Designing a nanobody against an HPt domain-containing protein from Erysipelotrichales

Target sequence: MMNVKECYEMFGGNYEEIMRLLMTEARVIKYLLKFRKDTCMQELTKALKEERYEDAFRYAHTLKGVSTNLMMERLVVSSCELTEALRHNETDVEDLYNNVKEDYDLIIEAIRCLEEE

Starting nanobody, the binder, numbered sequentially along its chain: EVQLLESGGGLVQPGGSLRLSCAASGRTLEFFDMAWFRQAPGKERELVSEITDPDYINYADSVKGRFTISRDNSKNTLYLQMNSLKPEDTAVYYCNAFVFEFFSTFGYWGQGTLVTVSS

Backbone model:
């Protein structure tokens, strides 16, 4: 069974900072579960596939904001890079998107392992 | 904007009971994550018990079966019933109210109430 600290280590987050902010592991678990249920990543993927770049920018920016507040430092970096590319109207962003997806998938897998057993 | 006032602390013999209250003003506590923390002299503040909205309750192992957390939304008050008190329960007890939103956090602390368990 994975604990909250191991969960944050797995996805490249800052456990010490999220615990300083939220103060209890129950609170951290609550908001990780809310993150998993959020559809922002799915909508980002759909927007890019449908070439809706203004929508993609808004979803990437939202993902950056949420990841920042949850101390998901790897995802903060990758989502920031994608957000800035979209802000400057770059559309050849598949590599940046793949970095976001990799970091996001680590978080989702860590949350699933946190809940197992 | 939210103010928390603890009461109910005092001196009690081992095996005794106390009920702590945390009355809130300014806003309803119904939708906040609520907790009791304590800090003994020379030690770090530690979680005693919490209610996480919606009504998930947790206790530190050291107090399970002896302490009961509860909330009365009509009185906007959080309680901690402390039974079978031990000298190691001696500490200042703090009420904490917390809500986390995407871009904002709101955390409030009371001033604390002293509990002394001694012969």
């Amino acid at each position: 069974m994975m604990n909250v600290k191991e969960c944050y280590e797995m996805f490249g987050g800052n456990y010490e900072e999220i615990m300083r902010l939220l103060m209890t592991e129950a609170r951290v678990i609550k908001y990780l579960l809310k993150f998993r249920k959020d559809t922002c990543m799915q909508e980002l993927t759909k927007a890019l596939k449908e070439e809706r770049y203004e929508d993609a920018f808004r979803y990437a920016h939202t993902l950056k904001g949420v990841s920042t507040n949850l101390m998901m430092e790897r995802l903060v970096v990758s989502s920031c890079e994608l957000t800035e590319a979209l802000r400057h109207n770059e559309t050849d962003v598949e590599d940046l998107y793949n970095n976001v997806k990799e970091d996001y998938d680590l978080i989702i897998e860590a949350i699933r392992c946190l809940e197992e057993e | 904007e939210v103010q928390l006032l603890e009461s109910g602390g005092g001196l009690v013999q081992p095996g005794g009971s106390l009920r702590l209250s945390c009355a809130a003003s300014g806003r309803t506590l119904e939708f906040f994550d609520m907790a009791w923390f304590r800090q003994a002299p020379g030690k770090e503040r530690e979680l005693v018990s919490e209610i996480t909205d919606p009504d998930y309750i947790n206790y530190a192992d050291s107090v399970k079966g002896r302490f009961t957390i509860s909330r009365d939304n009509s009185k906007n008050t959080l309680y901690l019933q402390m039974n079978s008190l031990k000298p190691e329960d001696t500490a200042v007890y703090y009420c904490n109210a917390f809500v986390f939103e995407f871009f904002s956090t709101f955390g409030y602390w009371g001033q604390g109430t002293l509990v002394t368990v001694s012969s």

All structures and outcomes here are computed, and none rests on a binding measurement.

Variant 1. The binder receives two CDR3 replacements, V to Q at position 99 and F to W at position 103, and the pair is predicted to be tolerated, without gain. F103 lies against target G65, whereas the larger W103 only grazes target V66 and N69. Q99 just reaches target Y31. Neither makes a substantial contact, and the starting design remains the parent, the design on which the next variant is built.

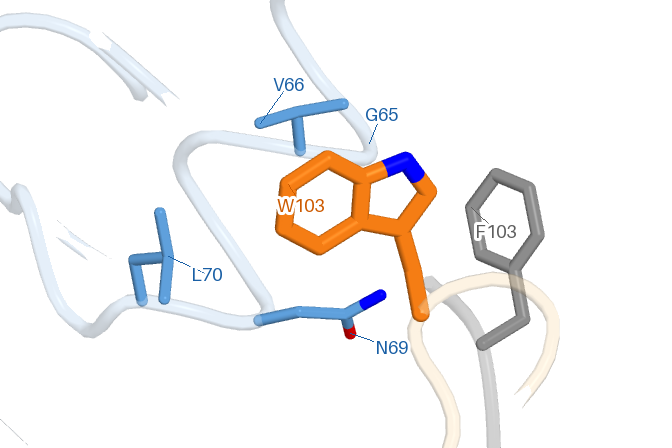
F to W at position 103 near target G65, V66, N69 and L70, with the old side chain gray, the new one orange and target residues blue. In every panel, a dashed line is a polar contact in that particular model; some don't hold up in repeat predictions, and the text doesn't count them.

Variant 2. With M to L at position 34 in CDR1 and F to L at position 100 in CDR3, the variant outperforms the parent in silico. Binder L100 keeps the backbone hydrogen bond and side-chain contact with target Y31 but gives up the ring's contacts with target L22, N69 and L70. Position 34 brushes target R27 before and after. The contacts do not explain the gain, and both replacements are carried forward.

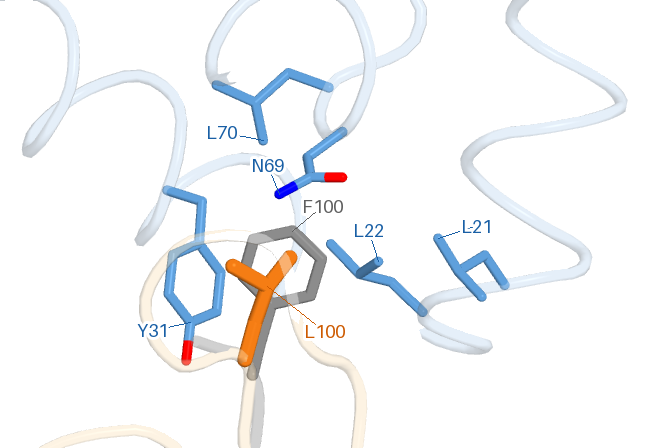
F to L at position 100, with target L21, L22, Y31, N69 and L70.

Variant 3. Next come T to S at position 52 in CDR2 and N to D at position 96 in CDR3. The predicted effect is strongly negative, and the binder can no longer be placed reliably. In the parent, T52 skims target A26, R27 and K30, while N96 hydrogen-bonds to target R27. Aspartate might seem a natural partner for arginine, but an added charge can be costly if buried. Either replacement could be responsible, and neither is kept.

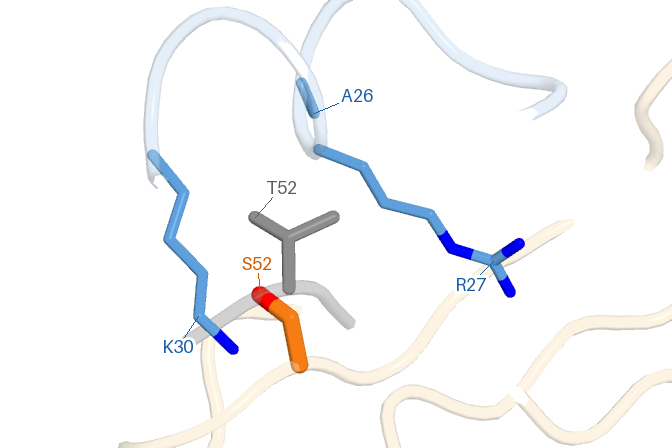
T to S at position 52, with target A26, R27 and K30.

Variant 4. L to I at position 34 with F to Y at position 98 in CDR3 is inferior by the score. Binder Y98 retains the contacts with target L22 and R27 and adds target Y31, while I34 stays marginal to R27. Binder D33 also gains a hydrogen bond to Y31, and framework F37 meets target M23. More contacts need not mean a better design, and these leave the decline unexplained. The parent stands.

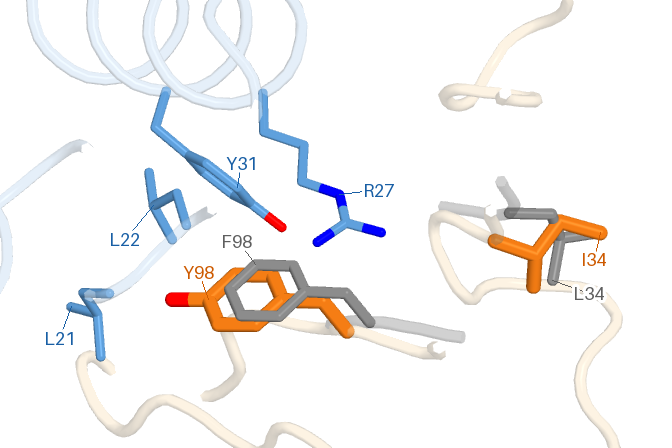
F to Y at position 98 and L to I at position 34, with target L21, L22, R27 and Y31.

Variant 5. Together, F to Q at position 98, L to H at position 100 and F to S at position 103 are predicted to be severely damaging. No dependable complex emerges. The parent's side chains cover target L22 and R27, Y31, and G65, V66 and N69, respectively. Making all three polar probably removes too much hydrophobic surface from CDR3, and the variant is dropped.

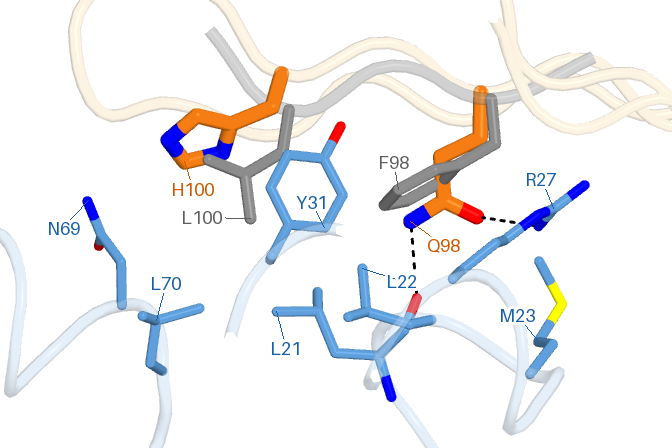
F to Q at position 98 and L to H at position 100, with target L21, L22, M23, R27, Y31, N69 and L70.

Variant 6. T to L at position 52 and F to L at position 98 give a variant that is superior by the score. Where T52 made only glancing contact, binder L52 rests on target A26, R27 and K30, plausibly using the nonpolar stems of the two basic side chains. L98 keeps target L22, with less contact to R27, and binder D33 gains a backbone hydrogen bond to R27. The credit cannot be divided, and this becomes the parent.

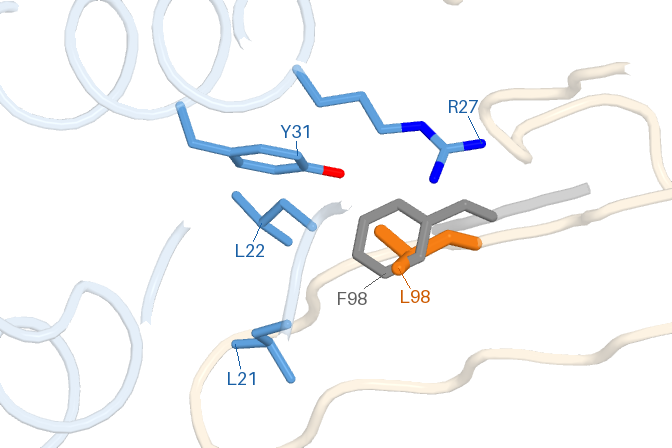
F to L at position 98, with target L21, L22, R27 and Y31.

Variant 7. The replacements are E to D at position 50 in CDR2, and F to L at position 102 and F to Y at position 103 in CDR3. The variant underperforms badly in silico, with its placement uncertain. Binder E50 hydrogen-bonds to T24 in a target loop, which the shorter aspartate may not reach. F102 contacts target T62 and V66 and forms a backbone hydrogen bond with N69, while F103 lies on target T62 and G65. Several conservative changes can evidently be costly together, and the parent is retained.

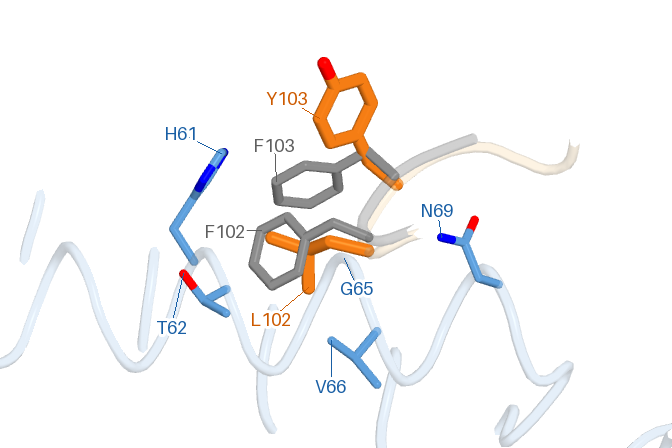
F to L at position 102 and F to Y at position 103, with target H61, T62, G65, V66 and N69.

Variant 8. For D to Y at position 33 in CDR1 with F to T at position 103, the predicted effect is negative. Binder Y33 still touches target R27, K30 and Y31, but loses aspartate's salt bridge to K30 and its hydrogen bonds with R27 and Y31. T103 leaves target T62 and G65 and scarcely reaches N69. Both losses may matter, and neither replacement is adopted.

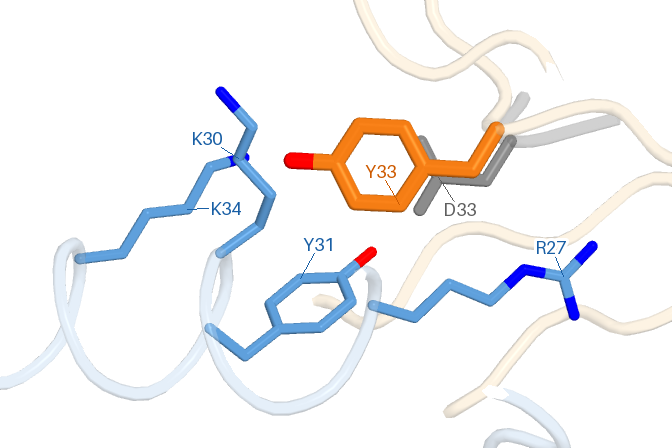
D to Y at position 33, with target R27, K30, Y31 and K34.

Variant 9. In CDR3, F to W at position 103, S to V at position 104 and T to A at position 105 are predicted to be advantageous. Binder W103 shifts from the old site at target T62 and G65 to a broad surface of K34, F35, D38, V66 and L70, with a backbone hydrogen bond to N69. Position 104 still grazes N69, position 105 still meets target L21, and binder L100 loses its backbone hydrogen bond to Y31. Tryptophan made no such contacts in variant 1, so its fit probably depends on the surrounding residues. All three replacements enter the parent.

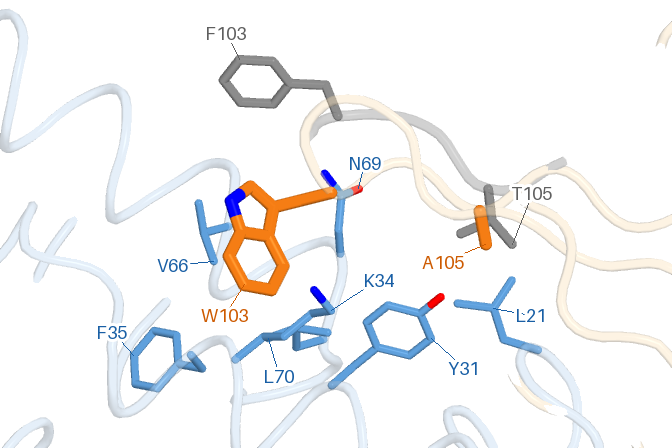
F to W at position 103 and T to A at position 105, with the old binder laid onto the new pose and target L21, Y31, K34, F35, V66, N69 and L70 drawn.

Variant 10. F to N at position 31 in CDR1, with V to Q at position 99 and G to D at position 107 in CDR3, leaves the score essentially level. Position 31 stays off the target, and Q99 brushes target Y31. Binder D107 and N96 gain contact with target M23, while binder Y56 loses target A26 and L98 loses the contact it has with R27 in this parent. These shifts may offset one another, and the parent is unchanged.

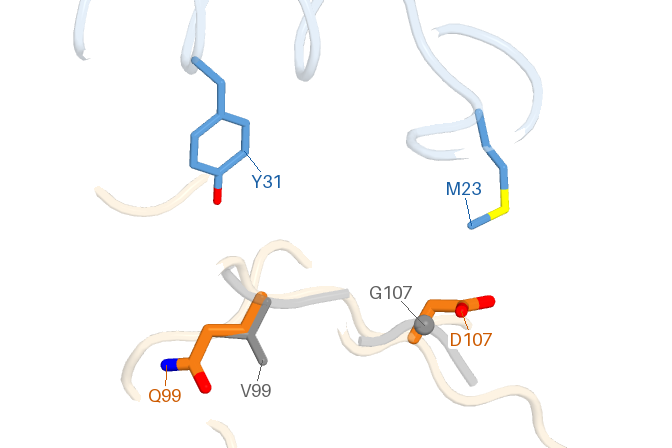
G to D at position 107 and V to Q at position 99, with target M23 and Y31.

Variant 11. In CDR2, P to G at position 54 and I to T at position 57 have a neutral predicted effect. Neither position consistently touches the target, although their neighbors adjust. Binder D53 trades its backbone hydrogen bond with target K30 for a salt bridge, L52 loses target R27, and Y56 loses target A26. With no net gain, the parent stays.

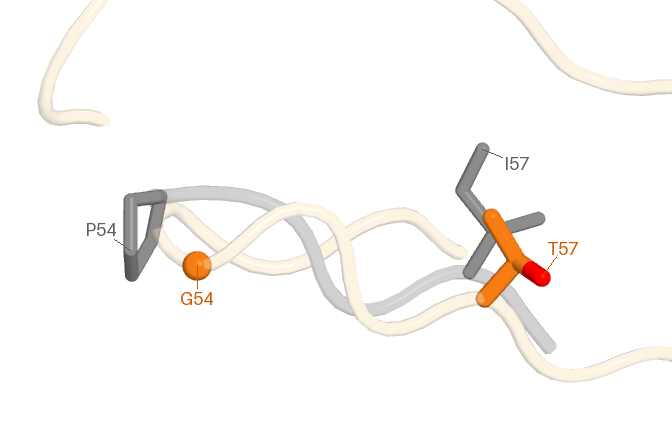
P to G at position 54 and I to T at position 57, with no target residue close enough to be drawn.

Variant 12. E to T at position 50 with L to Y at position 100 is far inferior by the score and yields no trustworthy arrangement. Threonine is probably too short to reproduce the hydrogen bond from binder E50 to target T24. Tyrosine brings bulk and a hydroxyl where L100 lies against target Y31. The two effects cannot be separated, and both replacements are discarded.

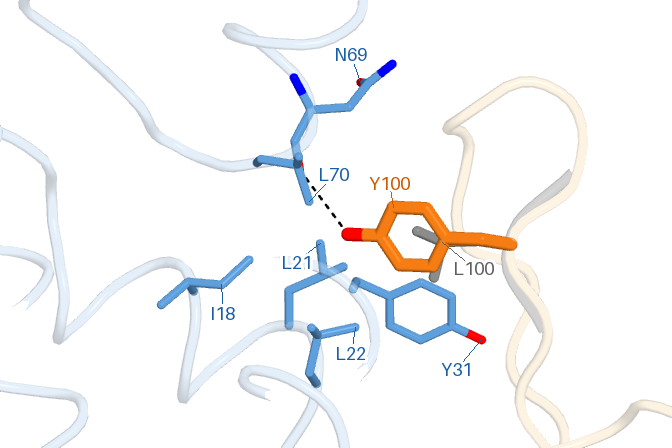
L to Y at position 100, with target I18, L21, L22, Y31, N69 and L70.

Variant 13. With L to F at position 100 and A to L at position 105, the variant underperforms in silico. Binder F100 regains target L22, N69 and L70 alongside Y31, and L105 adds target L22 to L21. Crowding is a possible cause, since both larger side chains converge on L22, and binder W103 already uses N69 and L70 in the parent. The smaller residues are kept.

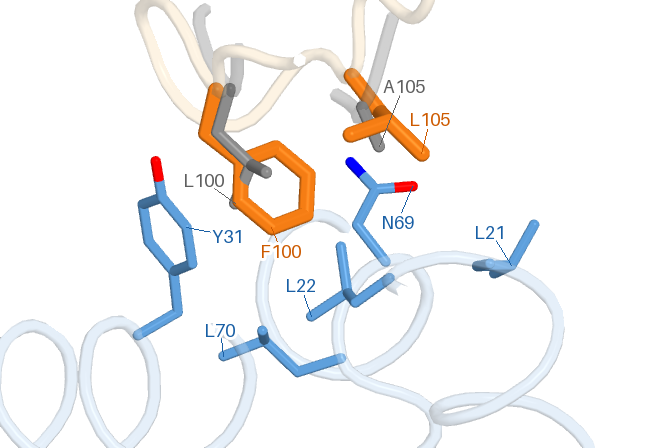
L to F at position 100 and A to L at position 105, with target L21, L22, Y31, N69 and L70.

Variant 14. The predicted effect of D to I at position 33, L to S at position 34 and L to S at position 100 is sharply negative. The binder's position becomes uncertain. Isoleucine cannot supply D33's salt bridge to target K30 or its hydrogen bond to target Y31, and S100 offers Y31 little nonpolar surface. Binder L34 hardly meets the target, so serine there may instead disturb the nanobody's core. Nothing is carried forward.

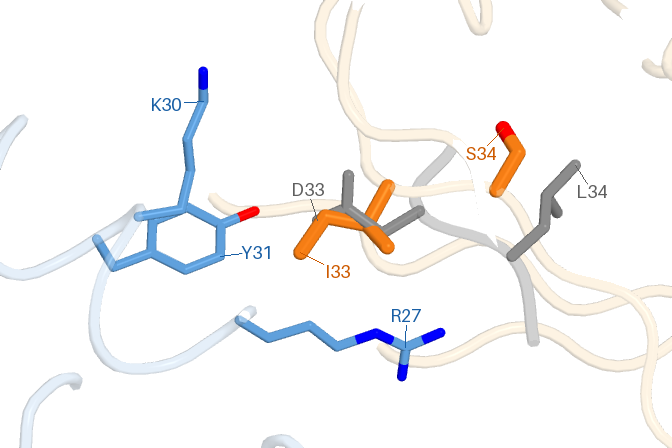
D to I at position 33 and L to S at position 34, with target R27, K30 and Y31.

Variant 15. A to P at position 35 in CDR1, L to V at position 52 and L to I at position 100 are predicted to be highly damaging. Binder P35 increases contact with target R27, and I100 keeps target Y31. The shorter V52 retains target A26 and K30 but loses R27, and binder D53 loses its backbone hydrogen bond to K30. Similar losses were tolerated in variant 11, so backbone strain from proline is a plausible additional cause. The parent is retained.

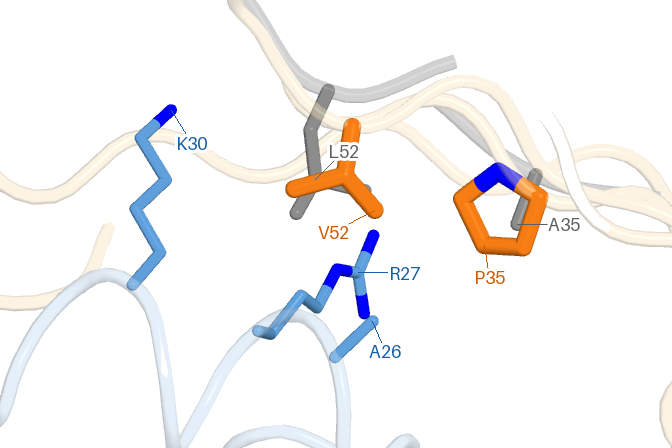
L to V at position 52 and A to P at position 35, with target A26, R27 and K30.

Variant 16. Combining E to R at position 50, L to M at position 52 and V to D at position 104 lowers the score greatly, and no credible complex is obtained. Arginine reverses the charge of the binder residue that bonds to target T24, near the basic target R27 and K30. M52 replaces the leucine covering A26, R27 and K30, and D104 puts a charge near target N69. The reversal is a likely but unproven cause, and the variant is set aside.

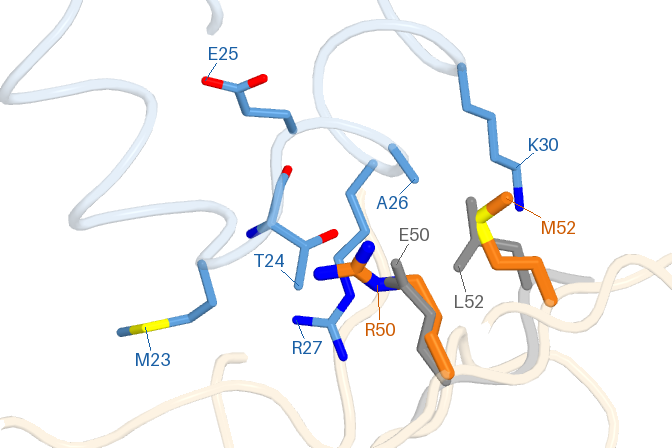
E to R at position 50 and L to M at position 52, with the variant laid onto the earlier design's pose and target M23, T24, E25, A26, R27 and K30 drawn.

Variant 17. Given D to G at position 33 and N to L at position 96, the binder underperforms severely in silico and cannot be positioned with confidence. Glycine has no side chain to engage target K30 and Y31, and leucine's side chain cannot hydrogen-bond to target R27 as N96 does. Together they probably dismantle the polar network on this helix. The parent stands.

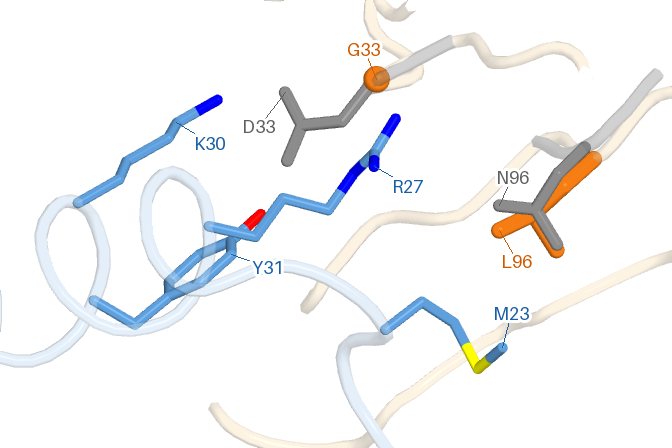
D to G at position 33 and N to L at position 96, with target M23, R27, K30 and Y31.

Variant 18. D to G at position 55 in CDR2, V to R at position 99 and G to D at position 107 are predicted to be tolerated, with no advantage. Position 55 remains clear of the target, and R99 just reaches target Y31. Binder D107 and N96 again meet target M23, as in variant 10, without evident benefit. The parent is kept.

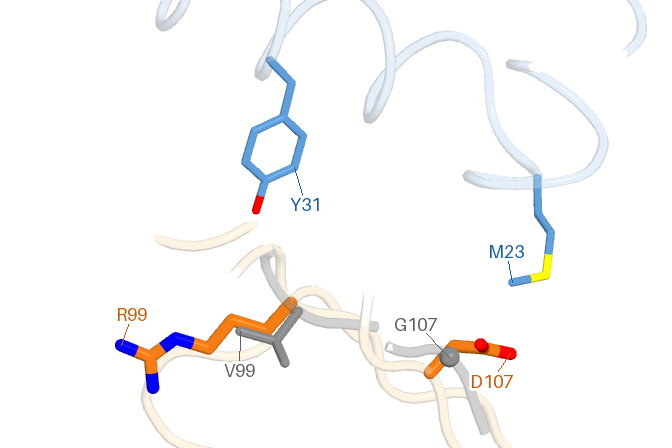
G to D at position 107 and V to R at position 99, with target M23 and Y31.

The best design overall is variant 9, which includes the replacements from variants 2 and 6. It is far superior to the start by the score, and its interface is predicted with confidence.

Final sequence: EVQLLESGGGLVQPGGSLRLSCAASGRTLEFFDLAWFRQAPGKERELVSEILDPDYINYADSVKGRFTISRDNSKNTLYLQMNSLKPEDTAVYYCNALVLEFWVAFGYWGQGTLVTVSS

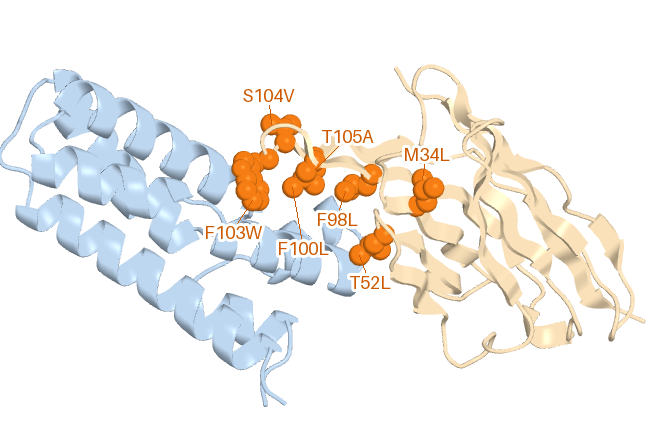
The whole final complex, with the target pale blue, the binder pale orange and side chains that differ from the start as orange spheres.

The predictions favor a binder that meets the target helix bearing R27, K30 and Y31 with both polar and hydrophobic groups. Binder D33 supplies an acid for K30 and a hydrogen bond to Y31, N96 bonds to R27, D53 makes a backbone hydrogen bond with K30, and L52 and Y56 cover A26. At the adjoining target loop, binder E50 bonds to T24, supported by framework L47 at T24 and by F37 and W109 at M23.

In CDR3, the favored pattern is moderate hydrophobic side chains beside a large aromatic one. Binder L98 meets target L22 and R27, L100 meets Y31, and the small A105 meets L21. W103, accompanied by V104, spans target K34, F35, D38, V66 and L70. Binder positions 31, 54, 55, 57, 99 and 107 accept the replacements tried, without gain.

Because replacements came in groups, the warnings for individual positions are inferences. The predictions argue against replacing D33, E50 or N96, making the CDR3 hydrophobic residues polar, enlarging positions 100 and 105 together, and introducing proline at position 35.